Interviewer: What is the target, and where does the binder sit?

Designer: It is a bacterial reactive intermediate/imine deaminase. The binder, a nanobody, is modelled against a site made of helices, strands and loops. Every structure and binding effect here is computed, not measured.

Interviewer: The target sequence is: MRTLVLAAMLAGLPAQAALADDRDASEKAESEIVFHTTEAAKKAGFPFSKAVEADGWIFLSGELGIKEGSGLVPGGIAPETRQTMLNIRQTLADQGLGMDRIVKCTAFLADMAEWPAFNTVYKEFFKDNYPARSALGASGLALNARVEIECIARR

The starting nanobody, numbered sequentially along its chain, is: QVQLQESGGGLVQAGSSLRLACAATGSSISNYEMGWYRQAPGKQRGMVAIIVFLIFKVYADSVKGRFTISRDNAKNTVYLQMNSLKPEDTATYYCHAEPTIKSRRSSDDYDYWGQGTQVTVSS

Here is the predicted structure of the unmutated complex.
Amino acid sequence: MRTLVLAAMLAGLPAQAALADDRDASEKAESEIVFHTTEAAKKAGFPFSKAVEADGWIFLSGELGIKEGSGLVPGGIAPETRQTMLNIRQTLADQGLGMDRIVKCTAFLADMAEWPAFNTVYKEFFKDNYPARSALGASGLALNARVEIECIARR
Amino acid sequence: QVQLQESGGGLVQAGSSLRLACAATGSSISNYEMGWYRQAPGKQRGMVAIIVFLIFKVYADSVKGRFTISRDNAKNTVYLQMNSLKPEDTATYYCHAEPTIKSRRSSDDYDYWGQGTQVTVSS
Repeated sequence: MRTLVLAAMLAGLPAQAALADDRDASEKAESEIVFHTTEAAKKAGFPFSKAVEADGWIFLSGELGIKEGSGLVPGGIAPETRQTMLNIRQTLADQGLGMDRIVKCTAFLADMAEWPAFNTVYKEFFKDNYPARSALGASGLALNARVEIECIARR
Repeated sequence: QVQLQESGGGLVQAGSSLRLACAATGSSISNYEMGWYRQAPGKQRGMVAIIVFLIFKVYADSVKGRFTISRDNAKNTVYLQMNSLKPEDTATYYCHAEPTIKSRRSSDDYDYWGQGTQVTVSS
């Protein structure tokens, strides 16, 4: 069942209120926040969602170069960047979106000296336009990873 | 929607190993958080092992170090390797699937359960 939150929120003029209520309910339904997570994840104590969608904006949790069955992929910054970008691509694809819908990414590097090698792989995942980006050094990343990337996409 | 079929249960002696398999049809397991749960007679169904966000493996304390969950996307199958089995592991084991990416349509948000496979560990 698709839940529309019908709230008597923005009261207005009587005739405008009926249209505002219908348009307000439609706008409120479109502005509802969708948390992409599971009850199993919550019960296991994971304090984050895989992604969150609000008003057509999709906020992805940071991704690492982790592959099922092997954990962090071996080989350092280049294979980790590739796997990280593949994981981001898959999360968007599960929502019917391509990498061209990404508008912003933030890249956390364990060592800024690896920035050129990171860029070489990162740029392969975009065709016509690059998202806005911040890239910065971190004192450490989970699993001793070389890179973590979080992105924001627009539906 | 996904259909789940468990196999690999049986009667074994304490200290033995078993490998359970959960074959999925109708949809890819990559769309779901997959897990194994168990229910002993007179007890509530409890989590044994789950894969969160397709990569993070979580185990109940009672099985940690002895059981390993894994998945094979090409075979659309999830496994539970159970080593050093104890009589306390005797239960019906269920495969479970829960979608991670929530649809704006509620029909895609249902949990799915297999029929269960019996594991009996004799002392």

The first replacement is E33Y in CDR1, where Glu33 touches and hydrogen-bonds to target Thr38. Does it strengthen the predicted hold?

Designer: No, predicted binding gets much weaker, and no reliable pose emerges. A bulky ring probably fits poorly where a smaller polar group meets that threonine.

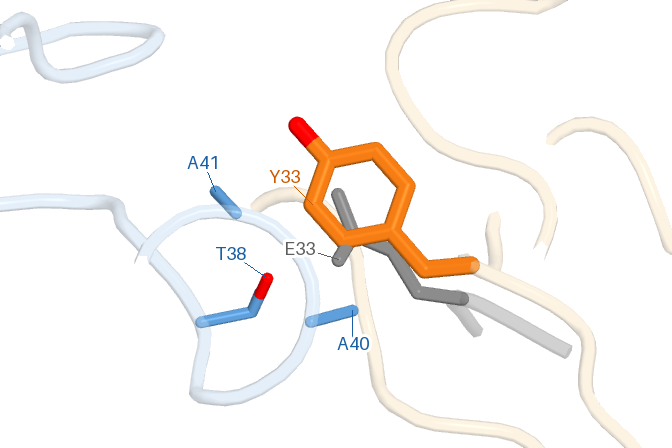
E33Y near target Thr38, Ala40 and Ala41, with the old side chain gray, the new one orange and target residues blue. Throughout, dashed lines are the polar contacts of just the one model drawn; the text goes by what most predictions agree on, which may be fewer bonds.

Interviewer: Next come F53W and I55W in CDR2, with I101F in CDR3. Phe53 lies against target Thr37, Ala41, Phe46 and Phe48 through Lys50. Ile55 meets target Ile66, and Ile101 meets target His36, Asp94 and Gln95. Which way does predicted affinity move?

Designer: It stays about level, so the starting design remains the current lead. Trp53 loses target Thr37, Trp55 keeps its partner, and Phe101 adds target Lys50 and Thr91. Binder Thr100 loses a backbone hydrogen bond, so gains and losses may cancel.

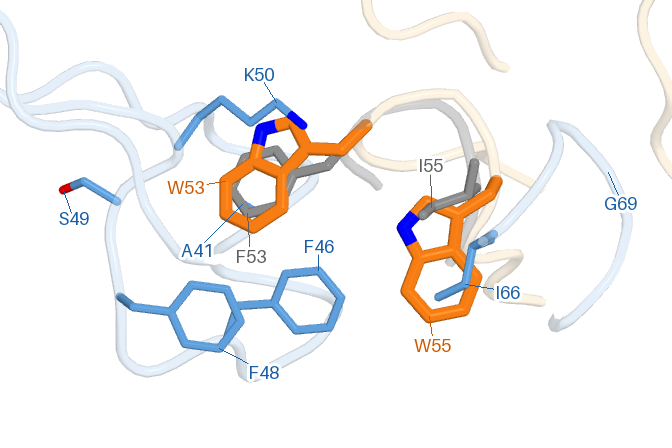
F53W and I55W with target Ala41, Phe46, Phe48, Lys50 and Ile66.

Interviewer: Binder Phe56 rests on target Phe46, while CDR3's Glu98 touches target Thr38 and hydrogen-bonds to the backbone of Glu39 and Ala40. True or false: F56V and E98L, together with I101L, would boost affinity.

Designer: False; predicted affinity falls sharply, with no dependable pose. Leucine's side chain cannot accept those hydrogen bonds, and valine offers less surface than phenylalanine, but the blame cannot be separated.

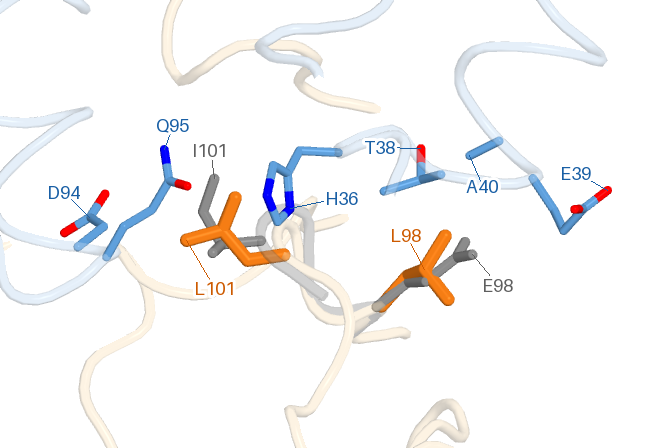
I101L and E98L laid onto the earlier design's pose, near target His36, Glu39, Ala40 and Gln95.

Interviewer: Binder Ile50 touches target Ala40. In CDR3, Arg104 grazes the target around Glu32 and Val34, and Arg105 has no stable partner. Would I50V, R104N and R105Y make a stronger or weaker candidate?

Designer: Weaker, by prediction. Val50 keeps its contact, neither new CDR3 residue engages steadily, and binder Phe53 loses target Ser49. These small shifts do not clearly explain the decline.

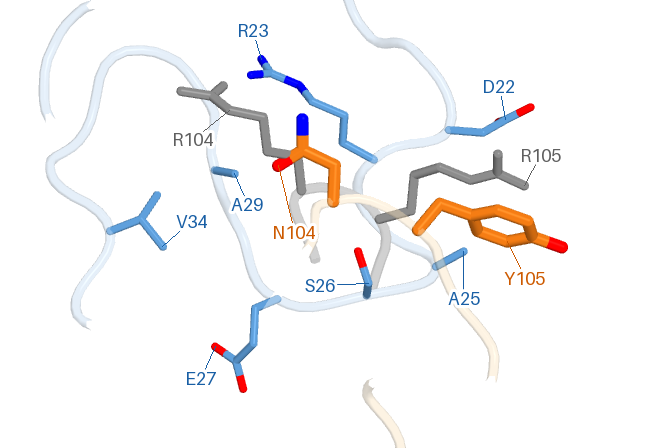
R104N and R105Y with target Asp22, Glu27, Ala29 and Val34.

Interviewer: Does F56E alone, replacing the CDR2 ring against target Phe46, tighten the hold?

Designer: No, modelled binding is far weaker and the pose becomes uncertain. The target's aromatic ring likely needs a hydrophobic neighbour, whereas a carboxylate is costly to remove from water.

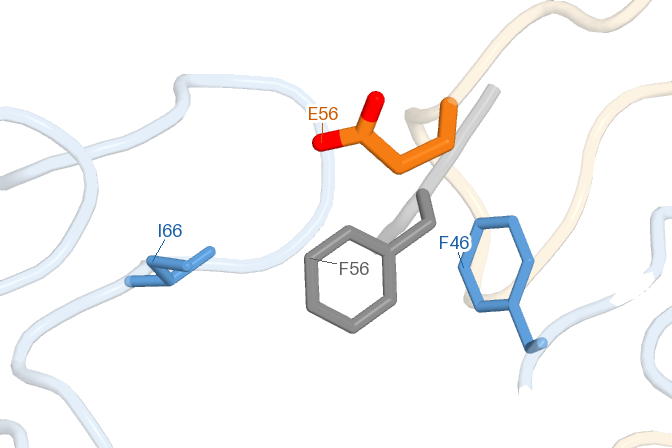
F56E beside target Phe46 and Ile66.

Interviewer: Still on the starting design, take E33D, I101F and R104P. The old residues respectively bond to target Thr38, lie against the His36 patch and brush Val34. Where does affinity go?

Designer: Upward in the prediction, making this the current lead. Asp33 keeps the hydrogen bond. Phe101 gains target Lys50, Ala51 and Thr91 while leaving Asp94, and Pro104 makes no lasting contact. Broader ring packing or a stiffer loop could help, though no replacement is isolated.

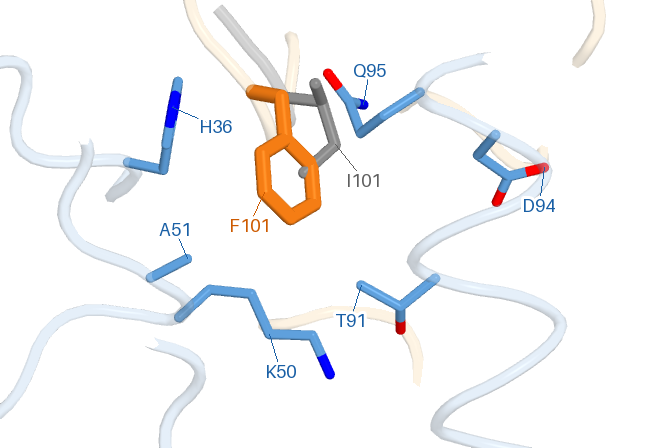
I101F among target His36, Lys50, Ala51, Thr91, Asp94 and Gln95.

Interviewer: In that lead, CDR3's Thr100 leans on target Lys50. True or false: T100I would raise affinity.

Designer: True, computed affinity rises, and the replacement is kept. Ile100 retains that contact and restores a backbone hydrogen bond to target Thr37 lost in the previous round, although binder Phe53 leaves target Phe46. Isoleucine may suit the lysine's hydrocarbon stem and so position the backbone better.

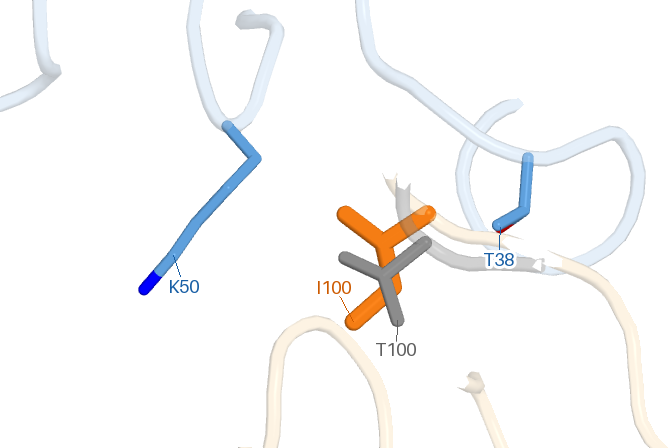
T100I with target Thr38 and Lys50.

Interviewer: Now I55M, F56L and F101Q. Ile55 currently touches target Ile66 and Glu68, Phe56 meets target Phe46 and Phe48, and Phe101 covers the patch around target His36. A stronger or weaker candidate?

Designer: Much weaker, the prediction suggests, with no trustworthy pose to inspect. Removing aromatic rings from separate patches is a plausible cause, but their individual costs are unknown.

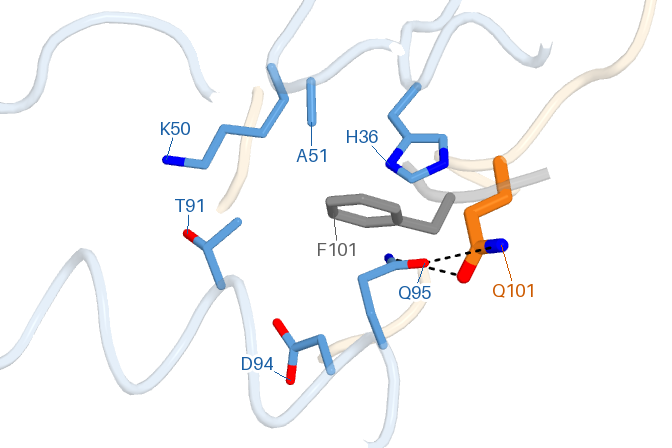
F101Q with target His36, Lys50, Thr91 and Gln95.

Interviewer: F101G alone removes the side chain touching target His36, Lys50, Ala51, Thr91 and Gln95. Does that strengthen binding?

Designer: No, predicted binding drops steeply. Gly101 makes a backbone hydrogen bond with target Thr37, but the ring's packing disappears, and binder Lys102 loses its hydrogen bonds to target His36 and Thr37. A large side chain here probably both fills the patch and steadies the loop.

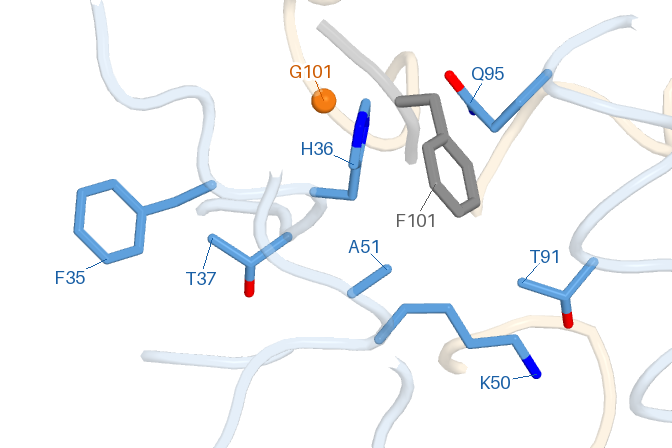
F101G with target His36, Thr37, Lys50, Thr91 and Gln95.

Interviewer: Consider D33T, V58A and F101Y. Asp33 bonds to target Thr38, CDR2's Val58 touches target Ala44 and Phe46, and Phe101 sits as before. Which direction does affinity take?

Designer: It is predicted to stay roughly put, so the current lead stands. Thr33 preserves the hydrogen bond, Ala58 loses target Ala44, and Tyr101 trades target Ala51 and Thr91 for Asp94. Binder position 33 seems to tolerate several modestly sized polar residues.

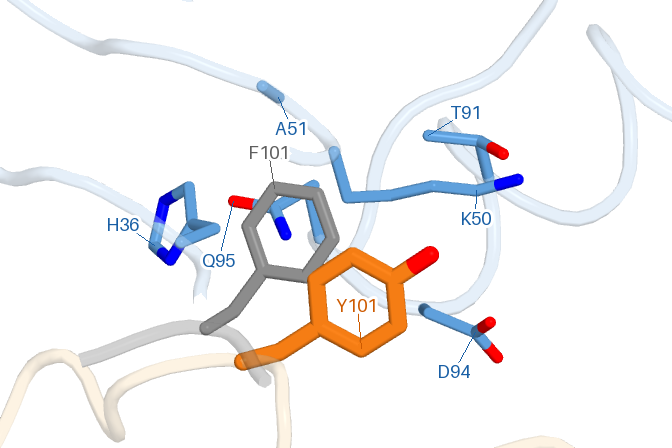
F101Y near target His36, Lys50, Asp94 and Gln95.

Interviewer: CDR2's Lys57 only skims target Gly69. True or false: K57R would improve affinity.

Designer: False; expected affinity is about level, and lysine stays. Arg57 settles against that glycine, but the charge is unchanged and the added contact apparently offers little.

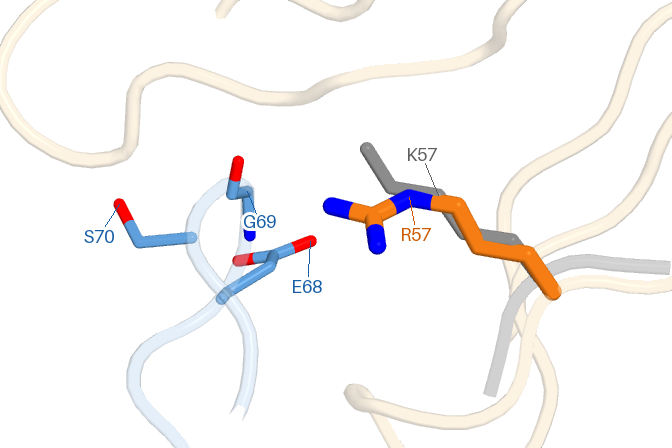
K57R beside target Glu68, Gly69 and Ser70.

Interviewer: What about F53L, E98L and P104Y? Phe53 nestles around target Ala41 and Phe48, Glu98 bonds to the target backbone at Glu39 and Ala40, and Pro104 has no regular partner. Stronger or weaker?

Designer: Far weaker as modelled, without a convincing pose. Both variants containing E98L fare this way, which suggests the glutamate's hydrogen bonds matter, though both also remove a CDR2 ring.

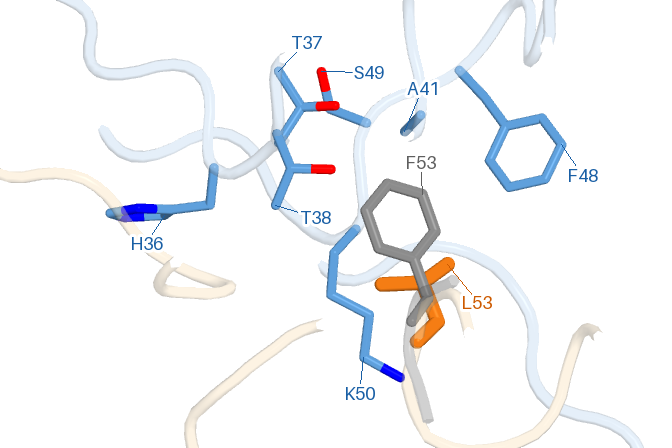
F53L laid onto the earlier design's pose, with target Thr37, Ala41, Phe48 and Lys50.

Interviewer: CDR1's Ser30 hydrogen-bonds to target Asp94, Ile55 touches target Ile66 and Glu68, and Phe101 covers the target's His36 patch. Do S30T, I55F and F101Y strengthen the hold?

Designer: Yes, predicted binding improves, and all three enter the current lead. Thr30 keeps the bond and adds target Gln90. Phe55 spans target Ile66, Lys67 and Asn87, Tyr101 reaches target Asp94, and binder Lys57 gains a salt bridge to target Glu68 as framework Arg71 loses its own. Tyr101 also appears in a level round, so the extra packing at 30 and 55 may contribute, but that is inference.

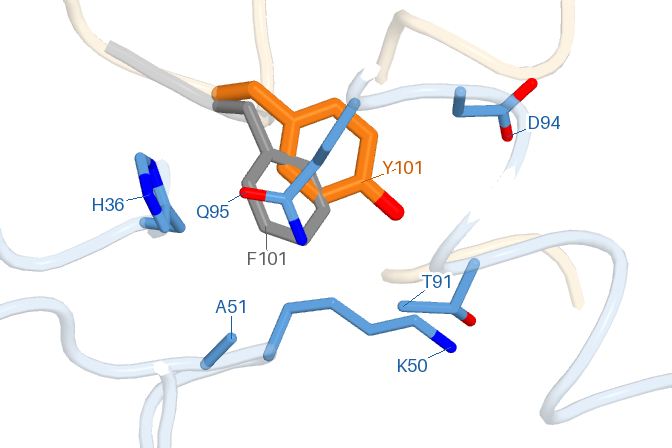
F101Y among target His36, Lys50, Ala51, Thr91, Asp94 and Gln95.

Interviewer: Next are F53W, F55W and P99K. Phe53 occupies the target's Phe48 patch, Phe55 has those new contacts, and CDR3's Pro99 brushes target Thr37 and Thr38. Which way does affinity move?

Designer: Downward, as computed. Trp53 adds target Phe46, but Trp55 keeps only target Ile66, and Lys99 remains peripheral. Binder Lys57 loses its salt bridge and Val58 its packing, so the larger rings may displace neighbouring parts of CDR2.

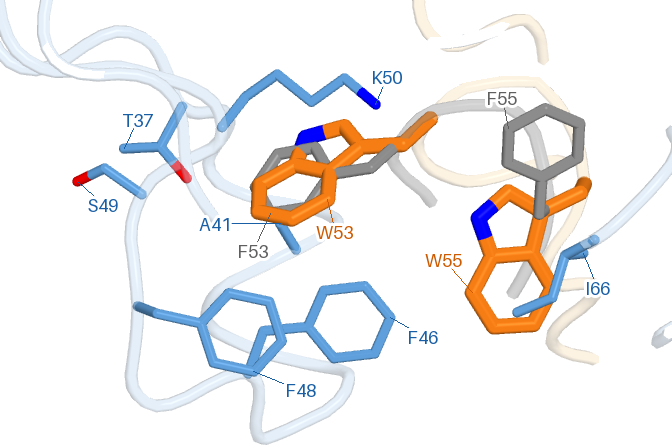
F53W and F55W with target Ala41, Phe46, Phe48 and Ile66.

Interviewer: Phe53 again starts in that patch, Val58 rests on target Ala44 and Phe46, and CDR3's Ser103 lacks a consistent contact. True or false: F53W, V58L and S103R would boost affinity.

Designer: False; modelled affinity declines. Trp53 again adds target Phe46, Leu58 shifts to target Lys43, and Arg103 finds no stable partner. Binder Glu98 loses its bond to target Ala40. Added bulk may disturb the fit even while creating contacts.

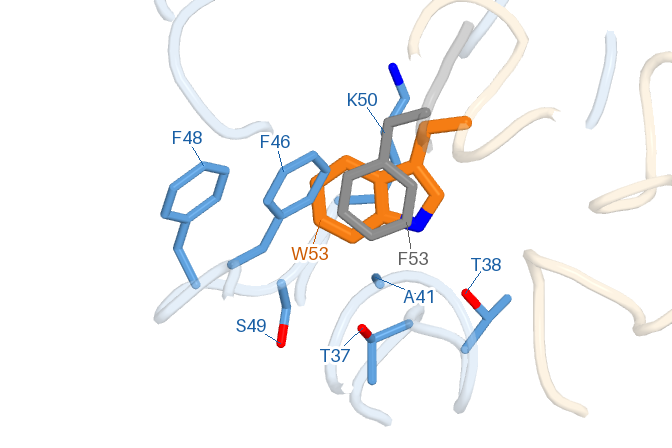
F53W near target Thr37, Ala41, Phe46, Phe48 and Lys50.

Interviewer: Take T30S, N31Y and K102R. Thr30 meets target Gln90 and Asp94, Asn31 touches that same aspartate, and Lys102 hydrogen-bonds with target His36 and Thr37. Is this candidate stronger or weaker?

Designer: Weaker in the prediction, so it is dropped. Tyr31 and Arg102 preserve their predecessors' contacts, but Ser30 loses both partners and merely grazes target Glu68. The salt bridge from binder Lys57 also goes. Serine makes the bond to target Asp94 in an earlier lead, so the neighbouring tyrosine may share responsibility.

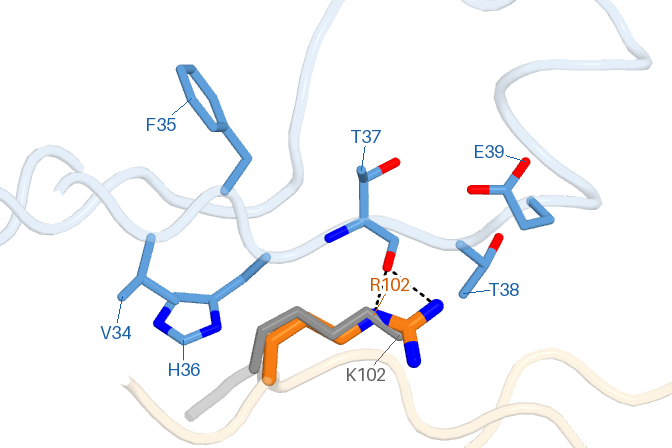
K102R with target Val34, His36 and Thr37.

Interviewer: Which design comes out best overall?

Designer: The one carrying S30T, E33D, I55F, T100I, I101Y and R104P. It is predicted to bind far better than the start, with a confidently modelled interface.

Its sequence is: QVQLQESGGGLVQAGSSLRLACAATGSSITNYDMGWYRQAPGKQRGMVAIIVFLFFKVYADSVKGRFTISRDNAKNTVYLQMNSLKPEDTATYYCHAEPIYKSPRSSDDYDYWGQGTQVTVSS

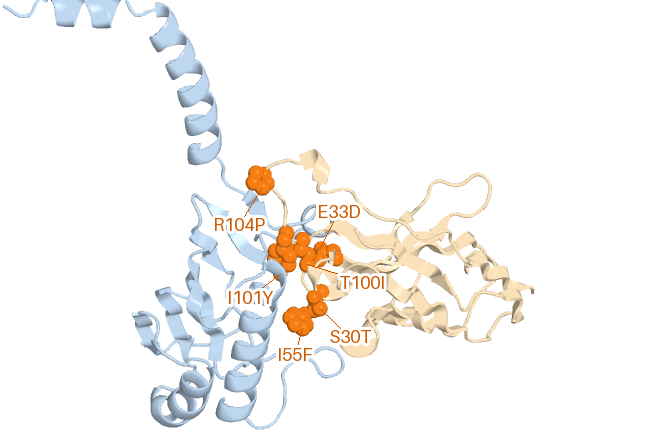
The whole final complex, with the target pale blue, the binder pale orange and side chains that differ from the start as orange spheres.

Interviewer: What does this target want from a binder?

Designer: The predictions favor aromatic packing supported by hydrogen bonds. Binder position 101 suits phenylalanine or tyrosine against target His36, Lys50 and Gln95, with isoleucine beside it at 100. In CDR2, they favor Phe56 against target Phe46 and, on evidence from combined replacements only, Phe53 by target Phe48 and Phe55 by target Ile66.

The favored polar partners are a compact hydrogen-bonding residue at 33 for target Thr38, and probably Thr30 for target Asp94 and Glu98 for the target backbone at Glu39 and Ala40.

The clearest things to avoid are tyrosine at 33, a negative charge at 56 and glycine at 101. More tentatively, the predictions discourage leucine at 98, swapping the interface rings for smaller side chains, and enlarging the CDR2 rings to tryptophan.